An aspartate sits one residue short of the C-terminus of fungal RPABC2, a subunit shared by RNA polymerases I, II and III. It belongs to an acidic, partly hydrophobic tail, against which an antibody Fv was modelled. Every structure and every effect on binding here was computed rather than measured.

The target sequence: MKHKDLEIPKEKRTTAPYMTKYEKARLLGTRALQISMNAPVLVDLEGETDPLQIAMKELAERKIPLVVRRYMPDGSYEDWSCDEFIIDV

The starting antibody: VH: QVQLRESGPGLVKPSQTLSLTCTVSGDSISISDYSWNWIRQRPGRGLEWIGYIRHNVPPSYNPSLRSRIAISLETAKNQLSLRLSSVSAADTAIYYCARNAVRQVGPRYVLTIDFWGQGTLVTVSS VL: DIQMTQSPSSLSASVGDRVTITCRASHNISIYLNWYQQKPGKAPKLLIYAASSLQSGVPSRFSGSGSRTDFTLTISSLQPEDFAAYYCQQSRTVPWTFGQGTRLEIK

Antibody residues carry H: or L: for the heavy or light chain, numbered sequentially along each; target residues have no prefix.

That aspartate, D88, began with a hydrogen bond from H:Y52 and a salt bridge from H:R54, both in CDR-H2. CDR-H3 covered I86 with H:V102, H:Y109 and H:L111, while L:Y32 and L:R92 lay near R62. Each round was compared with the reference, the best design up to then.

## Round 1: H:R54 and H:V102

H:R54->Y with H:V102->F underperformed the starting design in silico by a wide margin. The arginine had rested on Y18 and paired with D88, and the valine had touched I86. The variant could not be placed reliably on the target. Lost charge or added bulk could have been responsible.

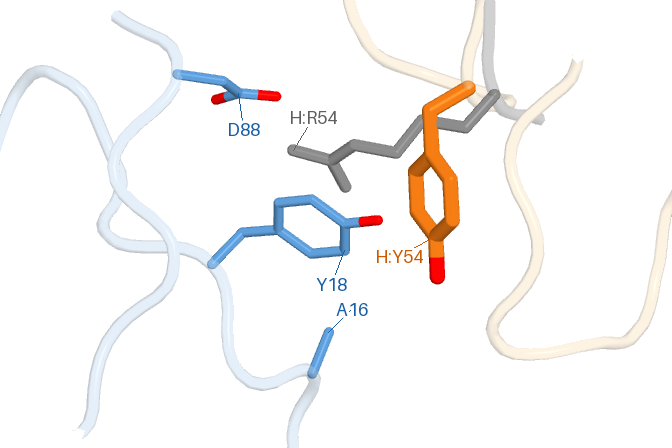
H:R54->Y laid onto the earlier pose near A16, Y18 and D88, with the old side chain gray, the new one orange and target residues blue. Here and below, any dashes link polar atoms that lie close in one sampled model; the discussion ignores those that don't recur across predictions.

## Round 2: H:R54 and H:L111

H:R54->Y, now with H:L111->V, also underperformed heavily in silico. Again no trustworthy pose emerged. Valine shortened a CDR-H3 side chain that had reached I86, but suspicion fell on the shared tyrosine, which cannot form a salt bridge with D88.

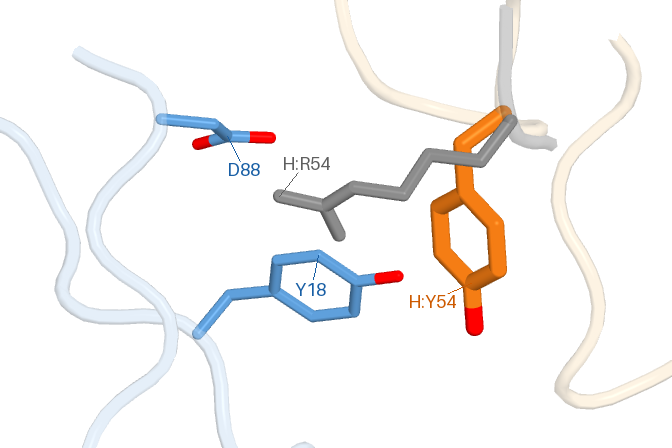
H:R54->Y superimposed on the earlier pose, beside Y18 and D88.

## Round 3: H:Y109 and L:Y32

H:Y109->W together with L:Y32->R strongly outperformed the reference in silico. Tryptophan kept the tyrosine's packing against P17, W80 and I86 and its backbone hydrogen bond with E84, while offering a broader ring. In CDR-L1, arginine gave up a hydrogen bond to R62 and bonded to the backbone of D83 and F85, despite the positive charge of R62 nearby. H:P107 and H:R108 also settled against E84 and D83.

The tail was probably held more completely, though neither substitution could take sole credit. Both were carried forward.

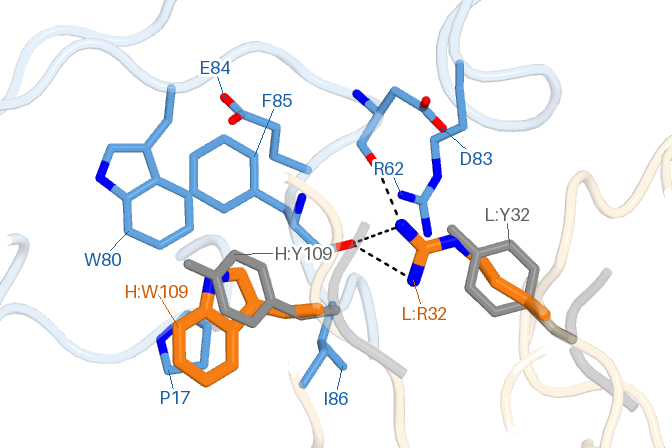
H:Y109->W and L:Y32->R among P17, R62, W80 and D83 through I86.

## Round 4: H:R54 and L:R92

Combining H:R54->L and L:R92->M gave a design that underperformed badly in silico. Its pose was too uncertain to read. Both replacements were nonpolar, so they could reproduce neither H:R54's salt bridge to D88 nor the hydrogen bond from L:R92, in CDR-L3, to the backbone of A60.

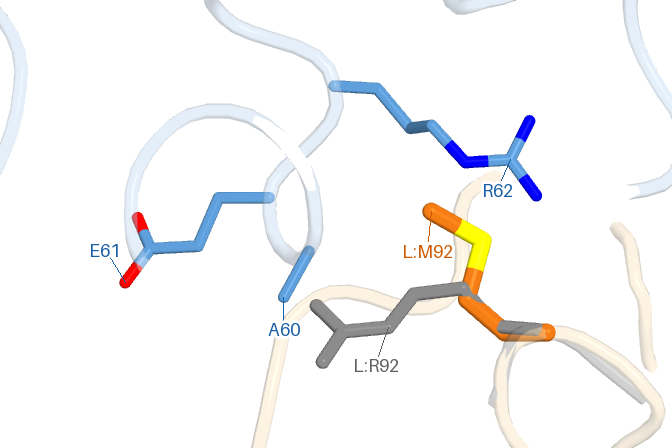
L:R92->M laid onto the earlier pose near A60, E61 and R62.

## Round 5: H:V102 and L:R92

H:V102->D with L:R92->Y roughly matched the reference in silico. Aspartate touched P17 in place of the valine's Y18 and I86. Tyrosine hydrogen-bonded to the backbone of E61 as well as A60, and leaned on R62. A loss at one site may have offset a gain at the other, and neither substitution was kept.

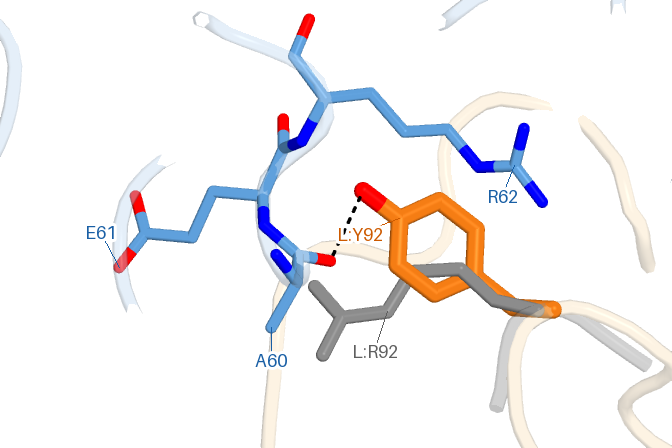
L:R92->Y beside A60, E61 and R62.

## Round 6: H:R54 and H:L111

With H:R54->K and H:L111->F, the design greatly underperformed in silico. There was no dependable pose to inspect. Lysine preserved the charge but lacked arginine's reach and flat guanidinium group, which may have mattered between Y18 and D88. Phenylalanine might also have crowded I86.

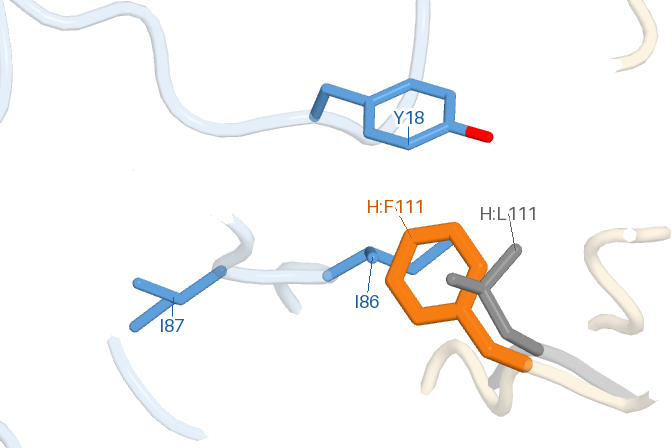
H:L111->F superimposed on the earlier pose, near Y18, I86 and I87.

## Round 7: H:R54

H:R54->E alone underperformed the reference severely in silico. This single substitution was enough to leave the pose unresolved. It put a negative charge where arginine had paired with D88, so repulsion plausibly compounded the loss of the salt bridge.

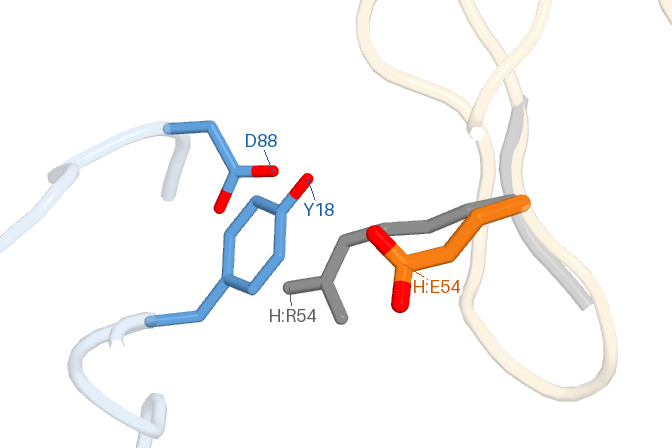
H:R54->E laid onto the earlier pose beside Y18 and D88.

## Round 8: H:P107 and H:W109

The CDR-H3 pair H:P107->Y and H:W109->V underperformed in silico, and by a lot. Proline had lain against E84, and tryptophan had spanned P17, W80 and I86. With no credible pose, the cause remained open: valine is probably too small for that patch, and removing proline may have loosened the loop.

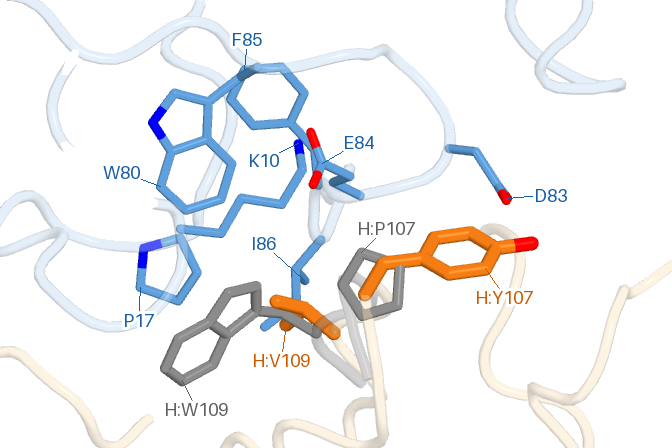
H:W109->V and H:P107->Y overlaid on the earlier pose, with K10, P17, W80 and D83 through I86.

## Round 9: H:Y52 and H:L111

H:Y52->H plus H:L111->G performed about level with the reference in silico. Histidine still lay against D88, now hydrogen-bonding to its backbone. Glycine all but abandoned I86, while H:V102 reached P17, and L:V94 and L:W96 closed in on D88. Those contacts may have compensated, suggesting that the leucine was dispensable in this setting. The reference stood.

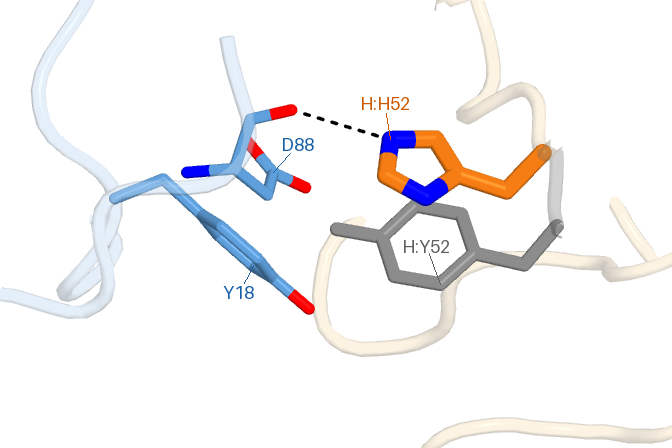
H:Y52->H near Y18 and D88.

## Round 10: H:R108

On its own, H:R108->N underperformed sharply in silico. Arginine had packed against D83 and formed a salt bridge with it; the shorter, neutral asparagine only grazed D83 and E84. L:R92 gained a bond to the E61 backbone but also came close to the like-charged R62. The likeliest lesson was that D83 favors a long, positive partner.

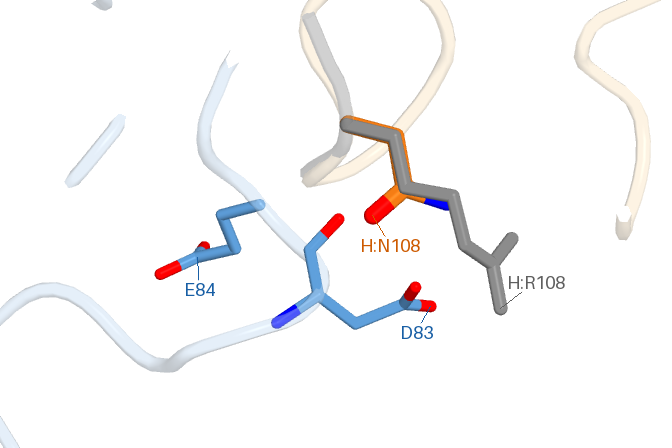
H:R108->N beside D83 and E84.

## Round 11: L:R32 and L:R92

L:R32->Y and L:R92->K together underperformed in silico. The restored tyrosine bonded to R62 and the D83 backbone, but the bond to F85 disappeared. Lysine scarcely reached the A60 to R62 stretch that arginine had held, and H:R108 lost its packing on D83. Either substitution could have loosened this side of the interface.

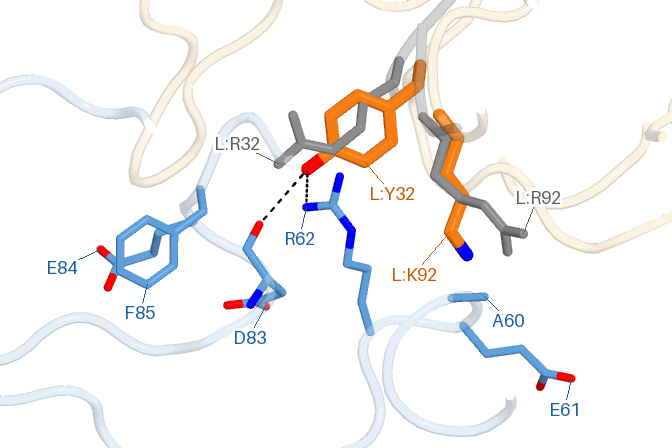
L:R32->Y and L:R92->K with A60 through R62 and D83 through F85.

## Round 12: H:Y52 and H:R54

Pairing H:Y52->R with H:R54->K yielded a design that underperformed in silico. The new arginine took over the D88 salt bridge and bonded to the I87 backbone, while lysine kept only the Y18 contact. H:V57 gained D88 and H:P107 reached K10 and R13, but H:V102 left Y18 and L:R92 lost its bond to A60.

Unlike the earlier H:R54 variants, this one retained a readable pose, perhaps because D88 still had an arginine partner.

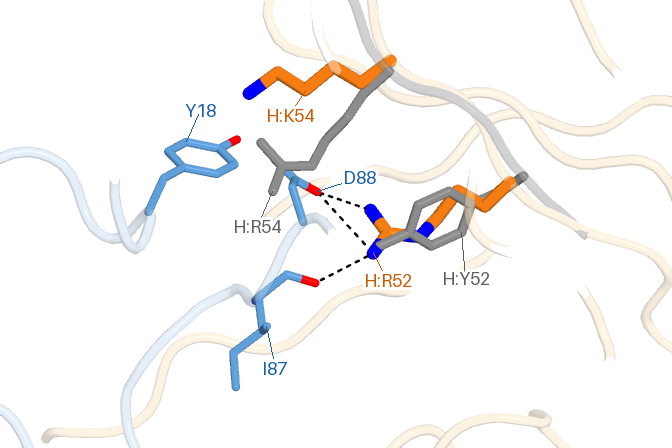
H:Y52->R and H:R54->K near Y18, I87 and D88, with the old binder laid onto the new pose.

## Round 13: H:S60 and L:V94

H:S60->R with L:V94->I outperformed the reference in silico. The serine, in CDR-H2, and the valine, in CDR-L3, had hardly reached D88. Both longer replacements packed against it, and arginine added a salt bridge and a hydrogen bond to its backbone. H:R54 lost its own salt bridge, so the charge pairing changed hands.

Enclosing D88 from both chains probably explained the gain, and the pair entered the reference together.

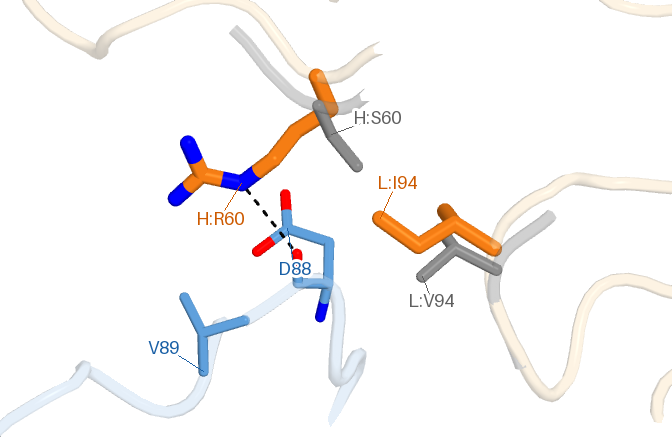
H:S60->R and L:V94->I beside D88 and V89.

## Round 14: H:V102

The single substitution H:V102->Y underperformed in silico. Tyrosine kept the valine's contacts with Y18 and I86 and added P17. Elsewhere, H:P107 bonded to R13, L:R92 stopped packing on A60, and the D88 salt bridge passed from H:R60 back to H:R54. The ring may have shifted the interface unfavorably, although the contacts gave no clear explanation.

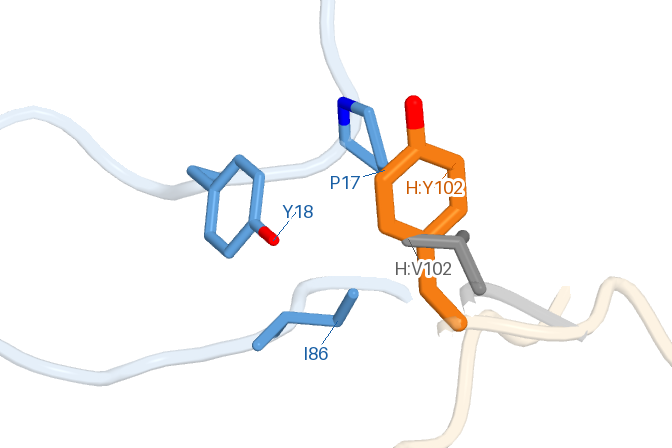
H:V102->Y among P17, Y18 and I86.

## Round 15: H:V102 and H:W109

A large drop followed H:V102->L with H:W109->M, which underperformed the reference in silico. Leucine traded Y18 for P17 and stayed on I86. Methionine retained P17, I86 and the backbone bond with E84, but no longer packed against W80 or E84. As in round 8, this suggested a need for a broad aromatic side chain at H:109, though neither round isolated it.

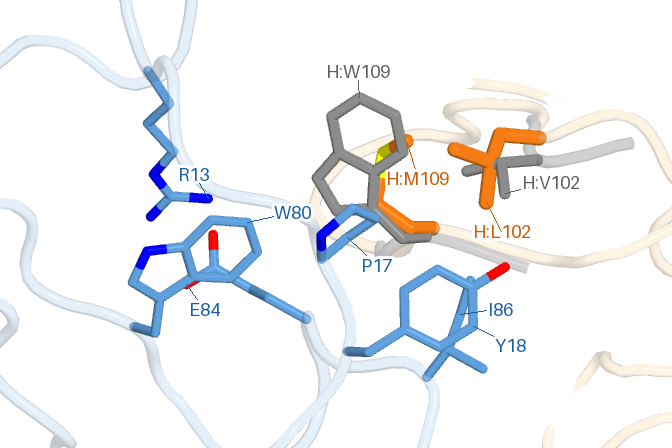
H:W109->M and H:V102->L with R13, P17, Y18, W80, E84 and I86.

## Round 16: L:R92

L:R92->D outperformed the reference in silico. Arginine had packed on A60 and bonded to its backbone. Aspartate surrendered those contacts for a salt bridge with R62 and a hydrogen bond to it through its own backbone. L:S30 also gained a hydrogen bond to D83, and H:P107 one to R13. Giving R62 an opposite charge was the likely benefit, and the substitution was kept.

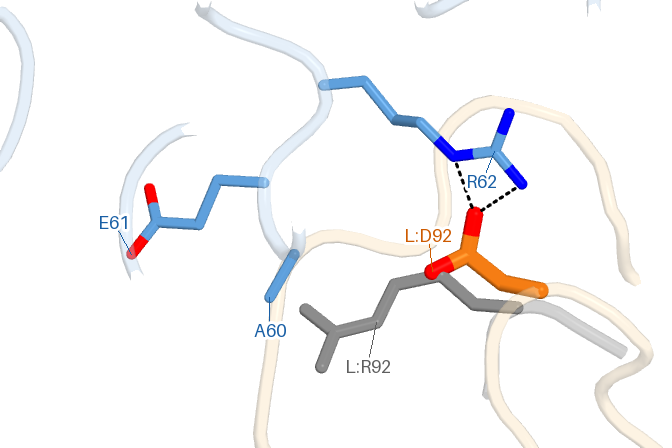
L:R92->D beside A60, E61 and R62.

## What the predictions favored

The best design came from round 16 and outperformed the start in silico by a wide margin, with a confidently modelled interface. It carried H:S60->R, H:Y109->W, L:Y32->R, L:R92->D and L:V94->I.

Its sequences: VH: QVQLRESGPGLVKPSQTLSLTCTVSGDSISISDYSWNWIRQRPGRGLEWIGYIRHNVPPRYNPSLRSRIAISLETAKNQLSLRLSSVSAADTAIYYCARNAVRQVGPRWVLTIDFWGQGTLVTVSS VL: DIQMTQSPSSLSASVGDRVTITCRASHNISIRLNWYQQKPGKAPKLLIYAASSLQSGVPSRFSGSGSRTDFTLTISSLQPEDFAAYYCQQSDTIPWTFGQGTRLEIK

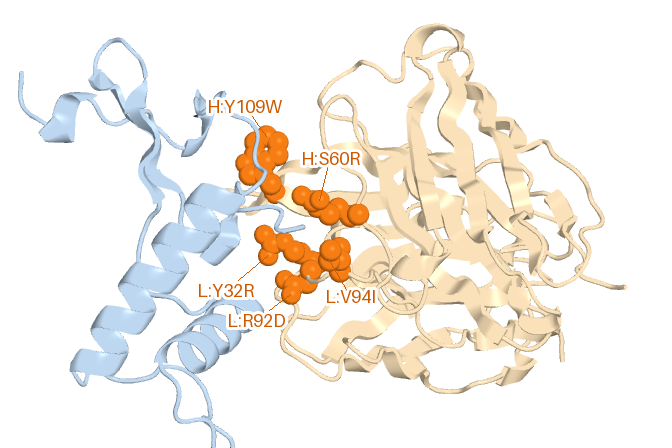
The whole final complex, with the target pale blue, the binder pale orange and side chains that differ from the start as orange spheres.

The predictions favored arginines along the acidic tail: H:R60 at D88, flanked by H:Y52 and L:I94, and H:R108 and L:R32 at D83. The basic R62 favored the opposite charge, an aspartate at L:92. The hydrophobic patch of P17, W80 and I86 suited a large aromatic at H:109, with a compact valine at H:102 against Y18 and I86.

The substitutions to avoid were those that removed the charge at H:108, placed a ring at H:102, or gave up the aromatic at H:109, the last seen only in pairs. The predictions also favored keeping H:R54 against Y18: every variant that replaced it underperformed, although all were tried before H:R60 took over the salt bridge to D88.